Redesigning an antibody Fv against a four helix bundle protein

The target is a four helix bundle protein from an Acidobacteriota bacterium, possibly one domain of a larger protein. The Fv covers two loops and the helices beside them, a surface mixing exposed backbone, hydrophobic side chains and charges. Every structure and outcome described here is computed, not measured.

Target sequence: MTHERRITDFKDLEVWRAARVLRSEMYRVAGSLPDFEKFGLASQLRRAATSVTPNIAEGFGRFGYQENIQFCRQARGSIFELRDHLTTCVDQGYLELSEAKRLDSMAQRVAQILNGYLRSTLKLKMQKES

Starting Fv: VH: EVQLVQSGAEVKKPGESLNISCKASGYTFTDYDIAWVRQLPGKGLEWMGIIYTKFSSTRYSPSFQGQVTISADKSISTAYLQWRSLKASDSAVYYCARRTRRHFSFDLWGRGTLVTVSS VL: QSVLTQPPSVSGAPGQRVTISCAGSSSDTGGRYSFYWYQQLPGTAPKLLIYGNDKRPSGVPDRFSGSKSGTSASLAITGLQAEDEADYYCQSTASSGGNLAVFGTGTKVTVL

The two are predicted to dock like this:
């Protein structure tokens, strides 16, 4: 409650800041893939990574709590897509196993922060509608 | 036996071309990648580059980009390190090493190829 | 560009413990990735000792152990033996800057 006074823009959200870091890491992974993957897995990694932060930002910009919840759920879906792509990176020998585990933990942490943001938003929605 | 067999020692003059080889045996060549490592006389190990044997895709250390060519022939399980024009500063031992897929470890090394470039 | 700094030499008496440090830089590759260790006996090819920071391949004695702390790694050799006299290199997986790997500067272990 008291810390929410600092949130005046989507950039102030802990979940957005964490997702921005995850996006940067996914771009680094995509850039490290073989040229064979330029329009395949690398493109898919970038697409999913750039879906997380704008969904959080767009949800924040909507006045309706339910709309915000829906955009956050889309962002969560993209986080899980990234986690699946990391398994492909390991299976194809593009990414060392312990690095893939580190990145997966980062993605899981973003999802955890997002779930907390979703719960808070849902609570506010239910209070307003009661 | 699982091994990497490198071509023999080379004595060359500056300006000459060279192609040294690394033949894999005892394992499926395309299940591992092949890297090349230089060791200058009395110096440490320097990673030069790697070929992703499954895709024939290469990556080079910035220090070696444009200086050498790494290639492979899957049909004979062999990787190559090539110079178009040798310099005296290329005198070194050159190792090939295979890289594991999951852990990226260099778990098998060739014995090295001594290249001597002198005028 | 990634640089992995090791002491030029360390020494110990037989039976003692020695440690070799490997300091990564604070750059975009510094310590983010797994560390590996290699032994190079005089006149021979390098041999893998440690992968994934702390794992030993089959055939490597358990007196060799690795660890990672922050952007740095360490190799410990306990029960030092005469045959351990060799050069030791750390290595990191580095994909930024165009390199997939970078080796440390190397450490000569001398058995007194």
């Amino acid at each position: 409650m008291t810390h929410e006074r600092r949130i005046t823009d989507f950039k102030d959200l802990e979940v957005w800041r964490a997702a921005r870091v995850l996006r940067s890491e996914m771009y680094r992974v995509a850039g490290s893939l073989p040229d064979f993957e330029k329009f395949g897995l690398a493109s898919q990694l970038r697409r999913a990574a750039t879906s997380v932060t704008p969904n959080i930002a767009e949800g924040f910009g909507r006045f309706g709590y339910q709309e915000n919840i829906q955009f956050c759920r889309q962002a969560r879906g993209s986080i899980f897509e990234l986690r699946d792509h990391l398994t492909t990176c390991v299976d194809q020998g593009y990414l060392e196993l312990s690095e893939a585990k580190r990145l997966d933990s980062m993605a899981q942490r973003v999802a955890q922060i997002l779930n907390g943001y979703l719960r808070s938003t849902l609570k506010l929605k239910m209070q307003k509608e009661s | 036996e699982v091994q990497l067999v490198q071509s023999g020692a080379e004595v060359k003059k500056p300006g000459e071309s060279l192609n040294i080889s690394c033949k894999a045996s005892g394992y499926t060549f395309t299940d591992y990648d092949i890297a090349w490592v230089r060791q200058l006389p009395g110096k440490g190990l320097e990673w030069m580059g790697i070929i992703y044997t499954k895709f024939s895709s290469t990556r080079y250390s910035p220090s070696f980009q444009g200086q050498v060519t790494i290639s492979a022939d899957k049909s004979i399980s062999t990787a190559y390190l090539q110079w178009r024009s040798l310099k005296a500063s290329d005198s070194a031992v050159y190792y090939c090493a295979r890289r594991t897929r999951r852990h990226f470890s260099f778990d098998l090394w060739g014995r090295g190829t001594l290249v001597t470039v002198s005028s | 560009q990634s640089v992995l700094t090791q002491p030029p030499s360390v020494s110990g008496a037989p039976g003692q413990r020695v440690t070799i440090s490997c300091a990564g830089s604070s750059s975009d590759t510094g310590g983010r990735y797994s560390f590996y260790w290699y032994q190079q006996l005089p006149g021979t090819a390098p041999k893998l000792l440690i992968y994934g920071n702390d794992k030993r391949p089959s055939g490597v004695p358990d007196r060799f152990s690795g660890s990672k702390s922050g952007t740095s790694a360490s190799l410990a050799i306990t029960g030092l033996q005469a045959e351990d006299e060799a050069d030791y290199y750390c290595q990191s997986t580095a994909s930024s800057g165009g390199n997939l790997a970078v080796f440390g500067t190397g450490t000569k272990v001398t058995v007194l």

Numbering runs sequentially along each chain. Antibody residues are marked VH or VL, and unmarked residues belong to the target. Each variant is compared with the parent sequence, the best design so far.

1. VL Y36→R, in CDR-L1, replaces a tyrosine that only grazes target E96. The change is predicted to be advantageous and enters the parent sequence. Arginine forms a salt bridge with E96, and this charge pairing probably outweighs the contacts lost elsewhere, including a hydrogen bond from VL S34 to S98.

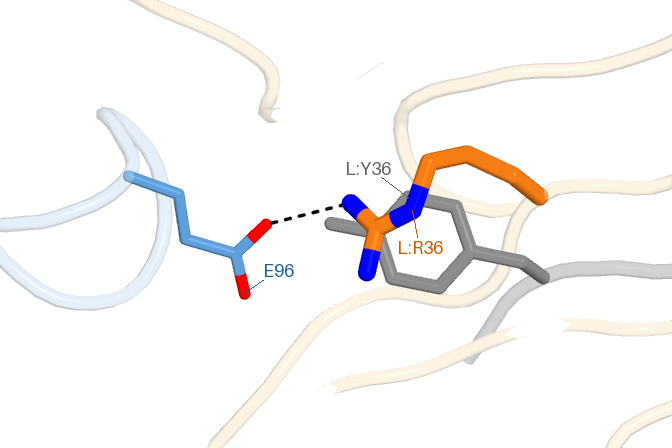
VL Y36→R beside target E96, with the old side chain in gray, the new one in orange and target residues in blue. Only one of the repeated predictions is pictured each time, with dashes for its possible hydrogen bonds; a bond that most other predictions lack is treated as absent in the text.

2. VL S34→D alters a CDR-L1 serine that hydrogen bonds to E96 through both backbone and side chain. The prediction is advantageous, so the aspartate is carried forward. It keeps the backbone bond and accepts a hydrogen bond from S98, while VL T93 gains one to E96. These bonds may compensate for placing two negative charges close together.

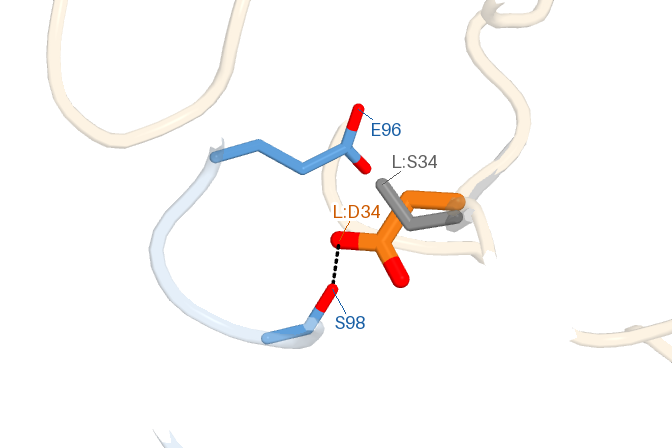
VL S34→D with target E96 and S98.

3. VL Y33→S removes a CDR-L1 ring that lies against E96 and E99 and hydrogen bonds to R28. This is predicted to be tolerated, with no gain, and the parent sequence stands. Serine hydrogen bonds to E96, while VL T93 stops doing so. Neither that bond nor the ring appears essential.

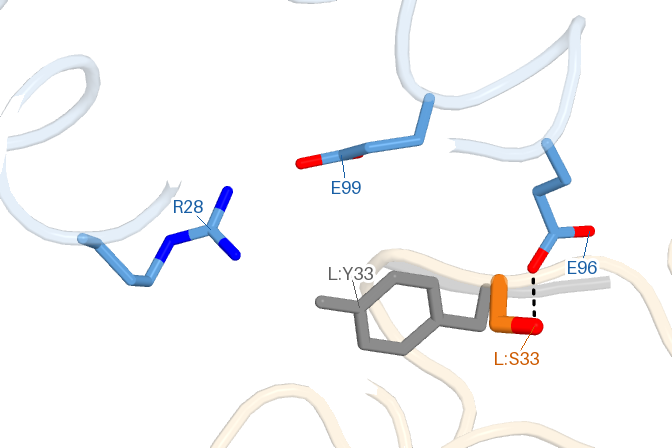
VL Y33→S with target R28, E96 and E99.

4. VH Y52→H exchanges a CDR-H2 tyrosine resting on P34 and Y94. The change is predicted to be neutral and is not kept. Histidine hydrogen bonds to the Q92 backbone, and VH F55 gains contact with Q92, perhaps offsetting the lost packing.

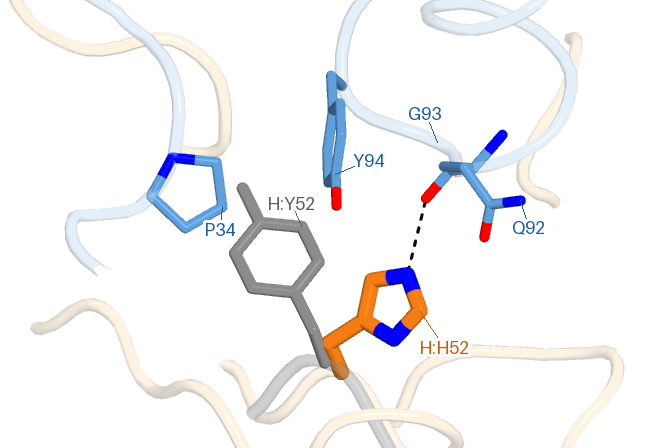
VH Y52→H with target P34, Q92, G93 and Y94.

5. VH D33→F and VH F55→K come together. The CDR-H1 aspartate merely brushes Q92, and the CDR-H2 phenylalanine packs against F36. The pair is predicted to be advantageous, and both join the parent sequence. VH F33 covers G93, while VH K55 still lies against F36. VH Y52 trades P34 for F36 and hydrogen bonds to Q92, and VH R101 bonds to the D91 backbone. Glycine leaves room for a ring to approach closely, which may help, but neither change can be credited alone.

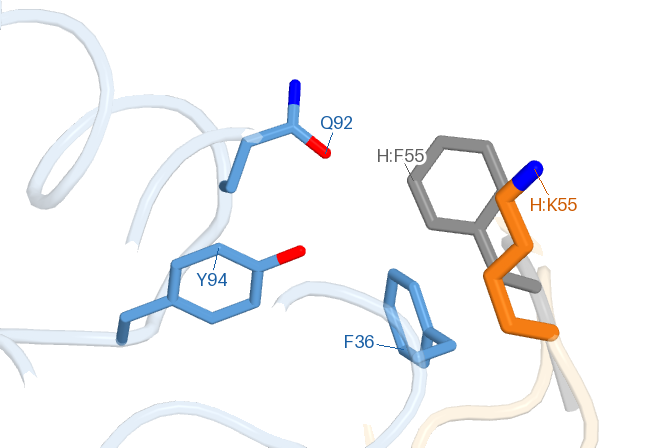
VH F55→K with target F36, Q92 and Y94.

6. VL R32→W is combined with VL D34→T. The CDR-L1 arginine lies against R28, near R102, and forms a salt bridge with E99; the aspartate bonds to E96 and S98. Together they are predicted to be damaging. Tryptophan finds no lasting contact, and threonine engages E96 but not S98. Losing the salt bridge, the S98 bond or both could be responsible.

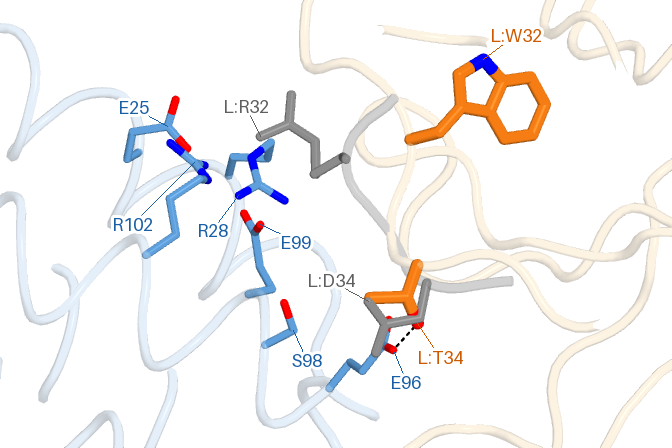
VL R32→W and VL D34→T with target E25, R28, E96, S98, E99 and R102.

7. VH F33→Y and VH F104→S alter the ring over G93 and a CDR-H3 ring spanning G93, Y94, L95 and E96. The predicted effect is damaging. Tyrosine hydrogen bonds to the Q92 backbone, but serine scarcely reaches G93. New hydrogen bonds elsewhere seem unable to replace the lost packing, although the two changes cannot be separated.

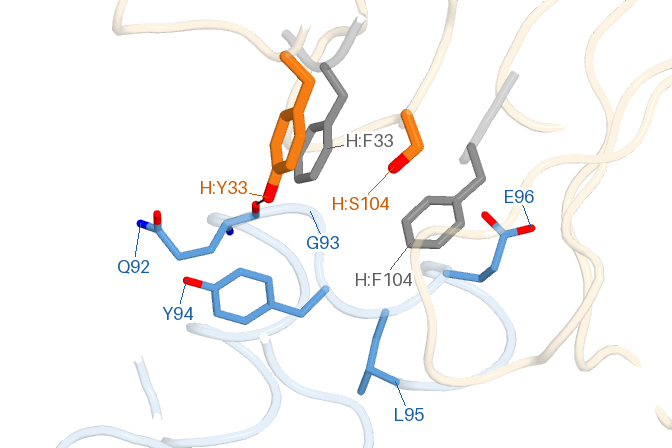
VH F104→S and VH F33→Y with target Q92, G93, Y94, L95 and E96.

8. VH F104→N changes only the ring spanning G93 to E96. This variant is predicted to be damaging. Asparagine touches just E96, and VL T93 loses its hydrogen bond. A small polar side chain apparently cannot cover the loop as phenylalanine does.

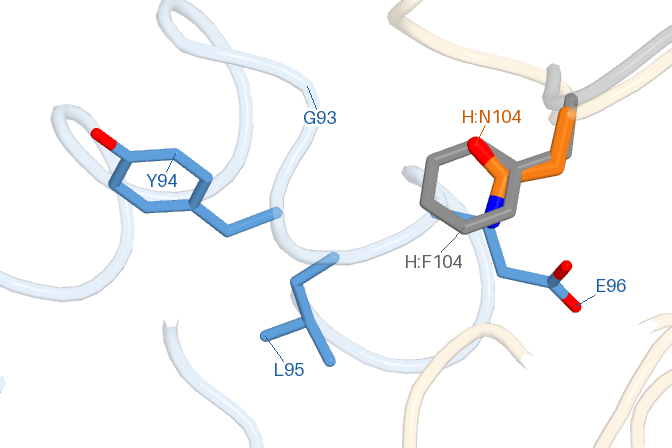
VH F104→N with target G93, Y94, L95 and E96.

9. VL R32→D and VL Y33→H replace the arginine paired with E99 and the tyrosine bonded to R28. The combination is predicted to be damaging. Aspartate forms a salt bridge with R102 but sits near the negative E99; histidine keeps the packing on E96 and E99 and bonds to E96 instead of R28. Since serine is tolerated at VL 33, the charge reversal is the likelier cause, though it is not tested alone.

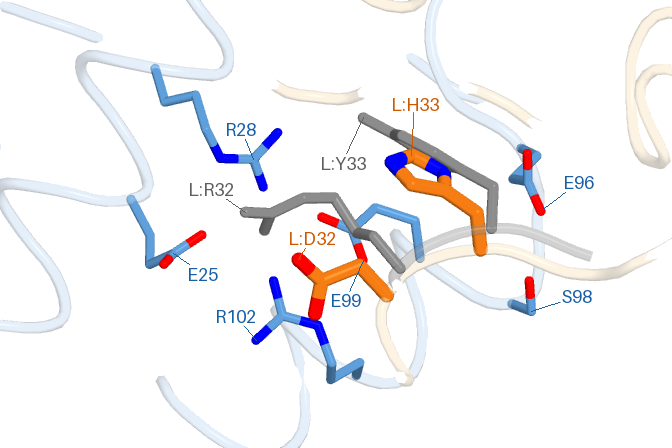
VL R32→D and VL Y33→H with target E25, R28, E96, S98, E99 and R102.

10. VH R101→L replaces a CDR-H3 arginine that hydrogen bonds to the D91 backbone and lies along Q92 and G93. Leucine is predicted to be tolerated, without displacing the parent sequence. It retains only the G93 contact, suggesting that the charge and hydrogen bond add little.

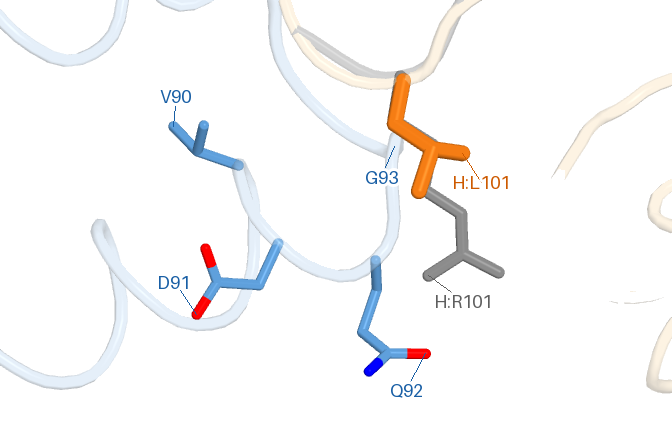
VH R101→L with target V90, D91, Q92 and G93.

11. VH F33→G removes the side chain covering G93. The prediction here is damaging. Glycine makes no stable contact, and VH Y52 returns to P34, losing F36 and Q92. The phenylalanine may therefore both cover the loop and help position its neighbor.

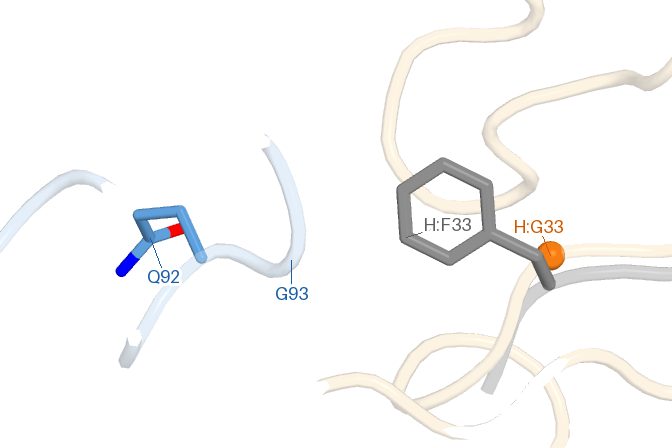
VH F33→G with target Q92 and G93.

12. VH Y52→E accompanies VL D34→G. The tyrosine contacts F36, Y94 and Q92, and the aspartate bonds to E96 and S98. This pair is predicted to be severely damaging. The complex cannot be modelled reliably, so new contacts cannot explain the result. A charge beside aromatic residues or a more flexible CDR-L1 might each contribute.

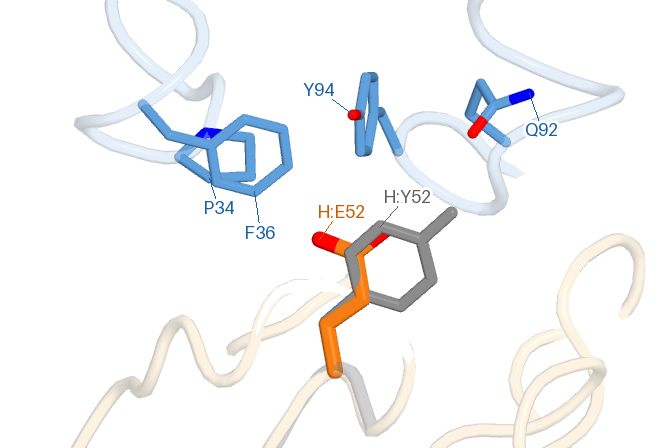
VH Y52→E, laid onto the parent's pose, with target P34, F36, Q92 and Y94.

13. VH R101→M revisits the arginine that contacts D91, Q92 and G93. The predicted effect is neutral, and arginine stays. Methionine packs along Q92 and G93 without the hydrogen bond. As with leucine, nonpolar contact seems sufficient.

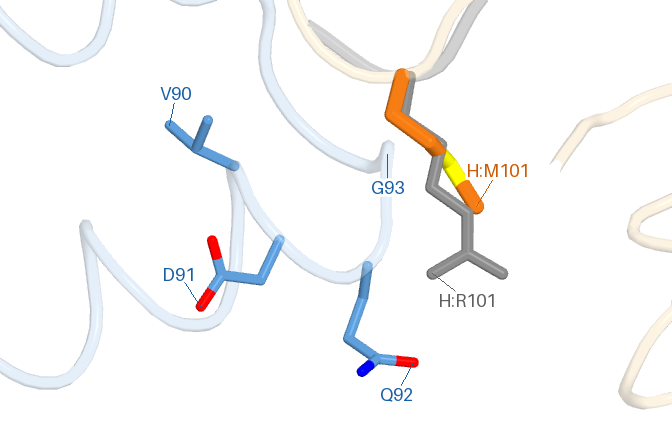
VH R101→M with target V90, D91, Q92 and G93.

14. VL R36→A shortens the side chain that forms a salt bridge with E96. This single change is predicted to be highly damaging, and no dependable binding arrangement emerges. Alanine offers neither charge nor reach, suggesting that the arginine anchors the interface, though lost bulk may also matter.

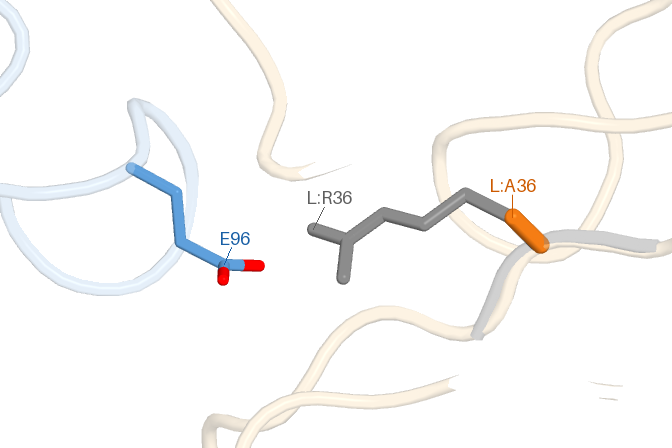
VL R36→A, laid onto the parent's pose, with target E96.

15. VH Y52→F and VH F104→Y remove a hydroxyl from the ring contacting F36, Y94 and Q92 and add one to the ring spanning G93 to E96. The variant is predicted to be damaging. VH F52 keeps only a faint contact with Y94, while VH Y104 hydrogen bonds to the backbone of G93, Y94 and L95. The losses at VH 52 or the cost of burying a hydroxyl at VH 104 may outweigh those bonds.

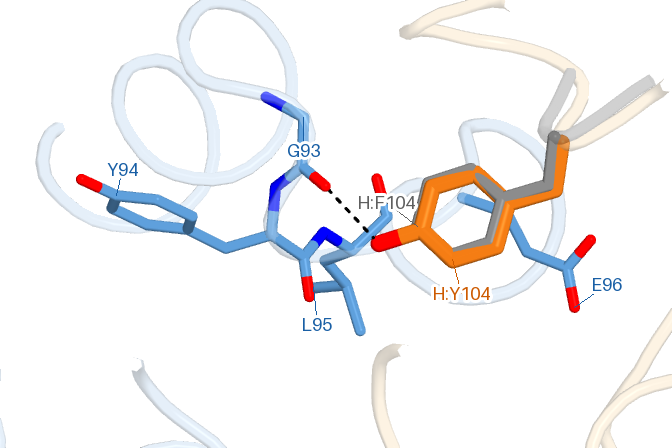
VH F104→Y with target G93, Y94, L95 and E96.

The best design is variant 5, carrying VL Y36→R, VL S34→D, VH D33→F and VH F55→K. It is predicted to be far better than the starting Fv, with a confidently modelled interface.

Final Fv: VH: EVQLVQSGAEVKKPGESLNISCKASGYTFTDYFIAWVRQLPGKGLEWMGIIYTKKSSTRYSPSFQGQVTISADKSISTAYLQWRSLKASDSAVYYCARRTRRHFSFDLWGRGTLVTVSS VL: QSVLTQPPSVSGAPGQRVTISCAGSSSDTGGRYDFRWYQQLPGTAPKLLIYGNDKRPSGVPDRFSGSKSGTSASLAITGLQAEDEADYYCQSTASSGGNLAVFGTGTKVTVL

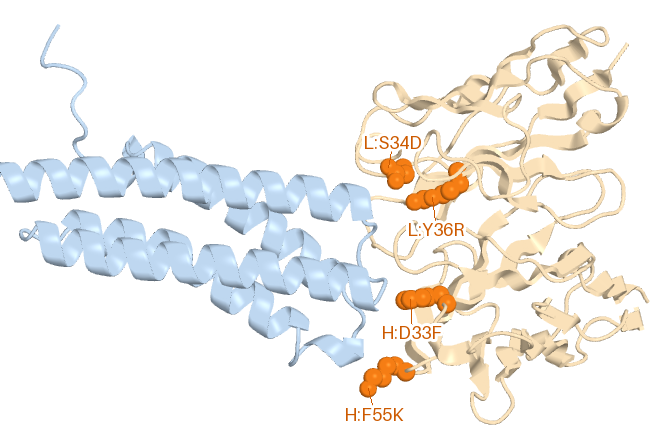
The final complex, with the target in pale blue, the Fv in pale orange and side chains that differ from the start as orange spheres.

Against this target, the predictions favor a binder that grips the G93 to E96 loop with both charge and aromatic packing: arginine at VL 36 to pair with E96, and phenylalanines at VH 33 and VH 104 to cover G93 and the loop beyond it. They also favor aspartate at VL 34 to accept a bond from S98. With less certainty, they support arginine at VL 32 beside E99 and a ring able to hydrogen bond at VH 52, between F36 and Q92. VL 33 accepts serine, and VH 101 accepts leucine or methionine. The main things to avoid are shortening VL R36 and putting small side chains in place of either phenylalanine, since extra hydrogen bonds are not predicted to make up reliably for lost packing.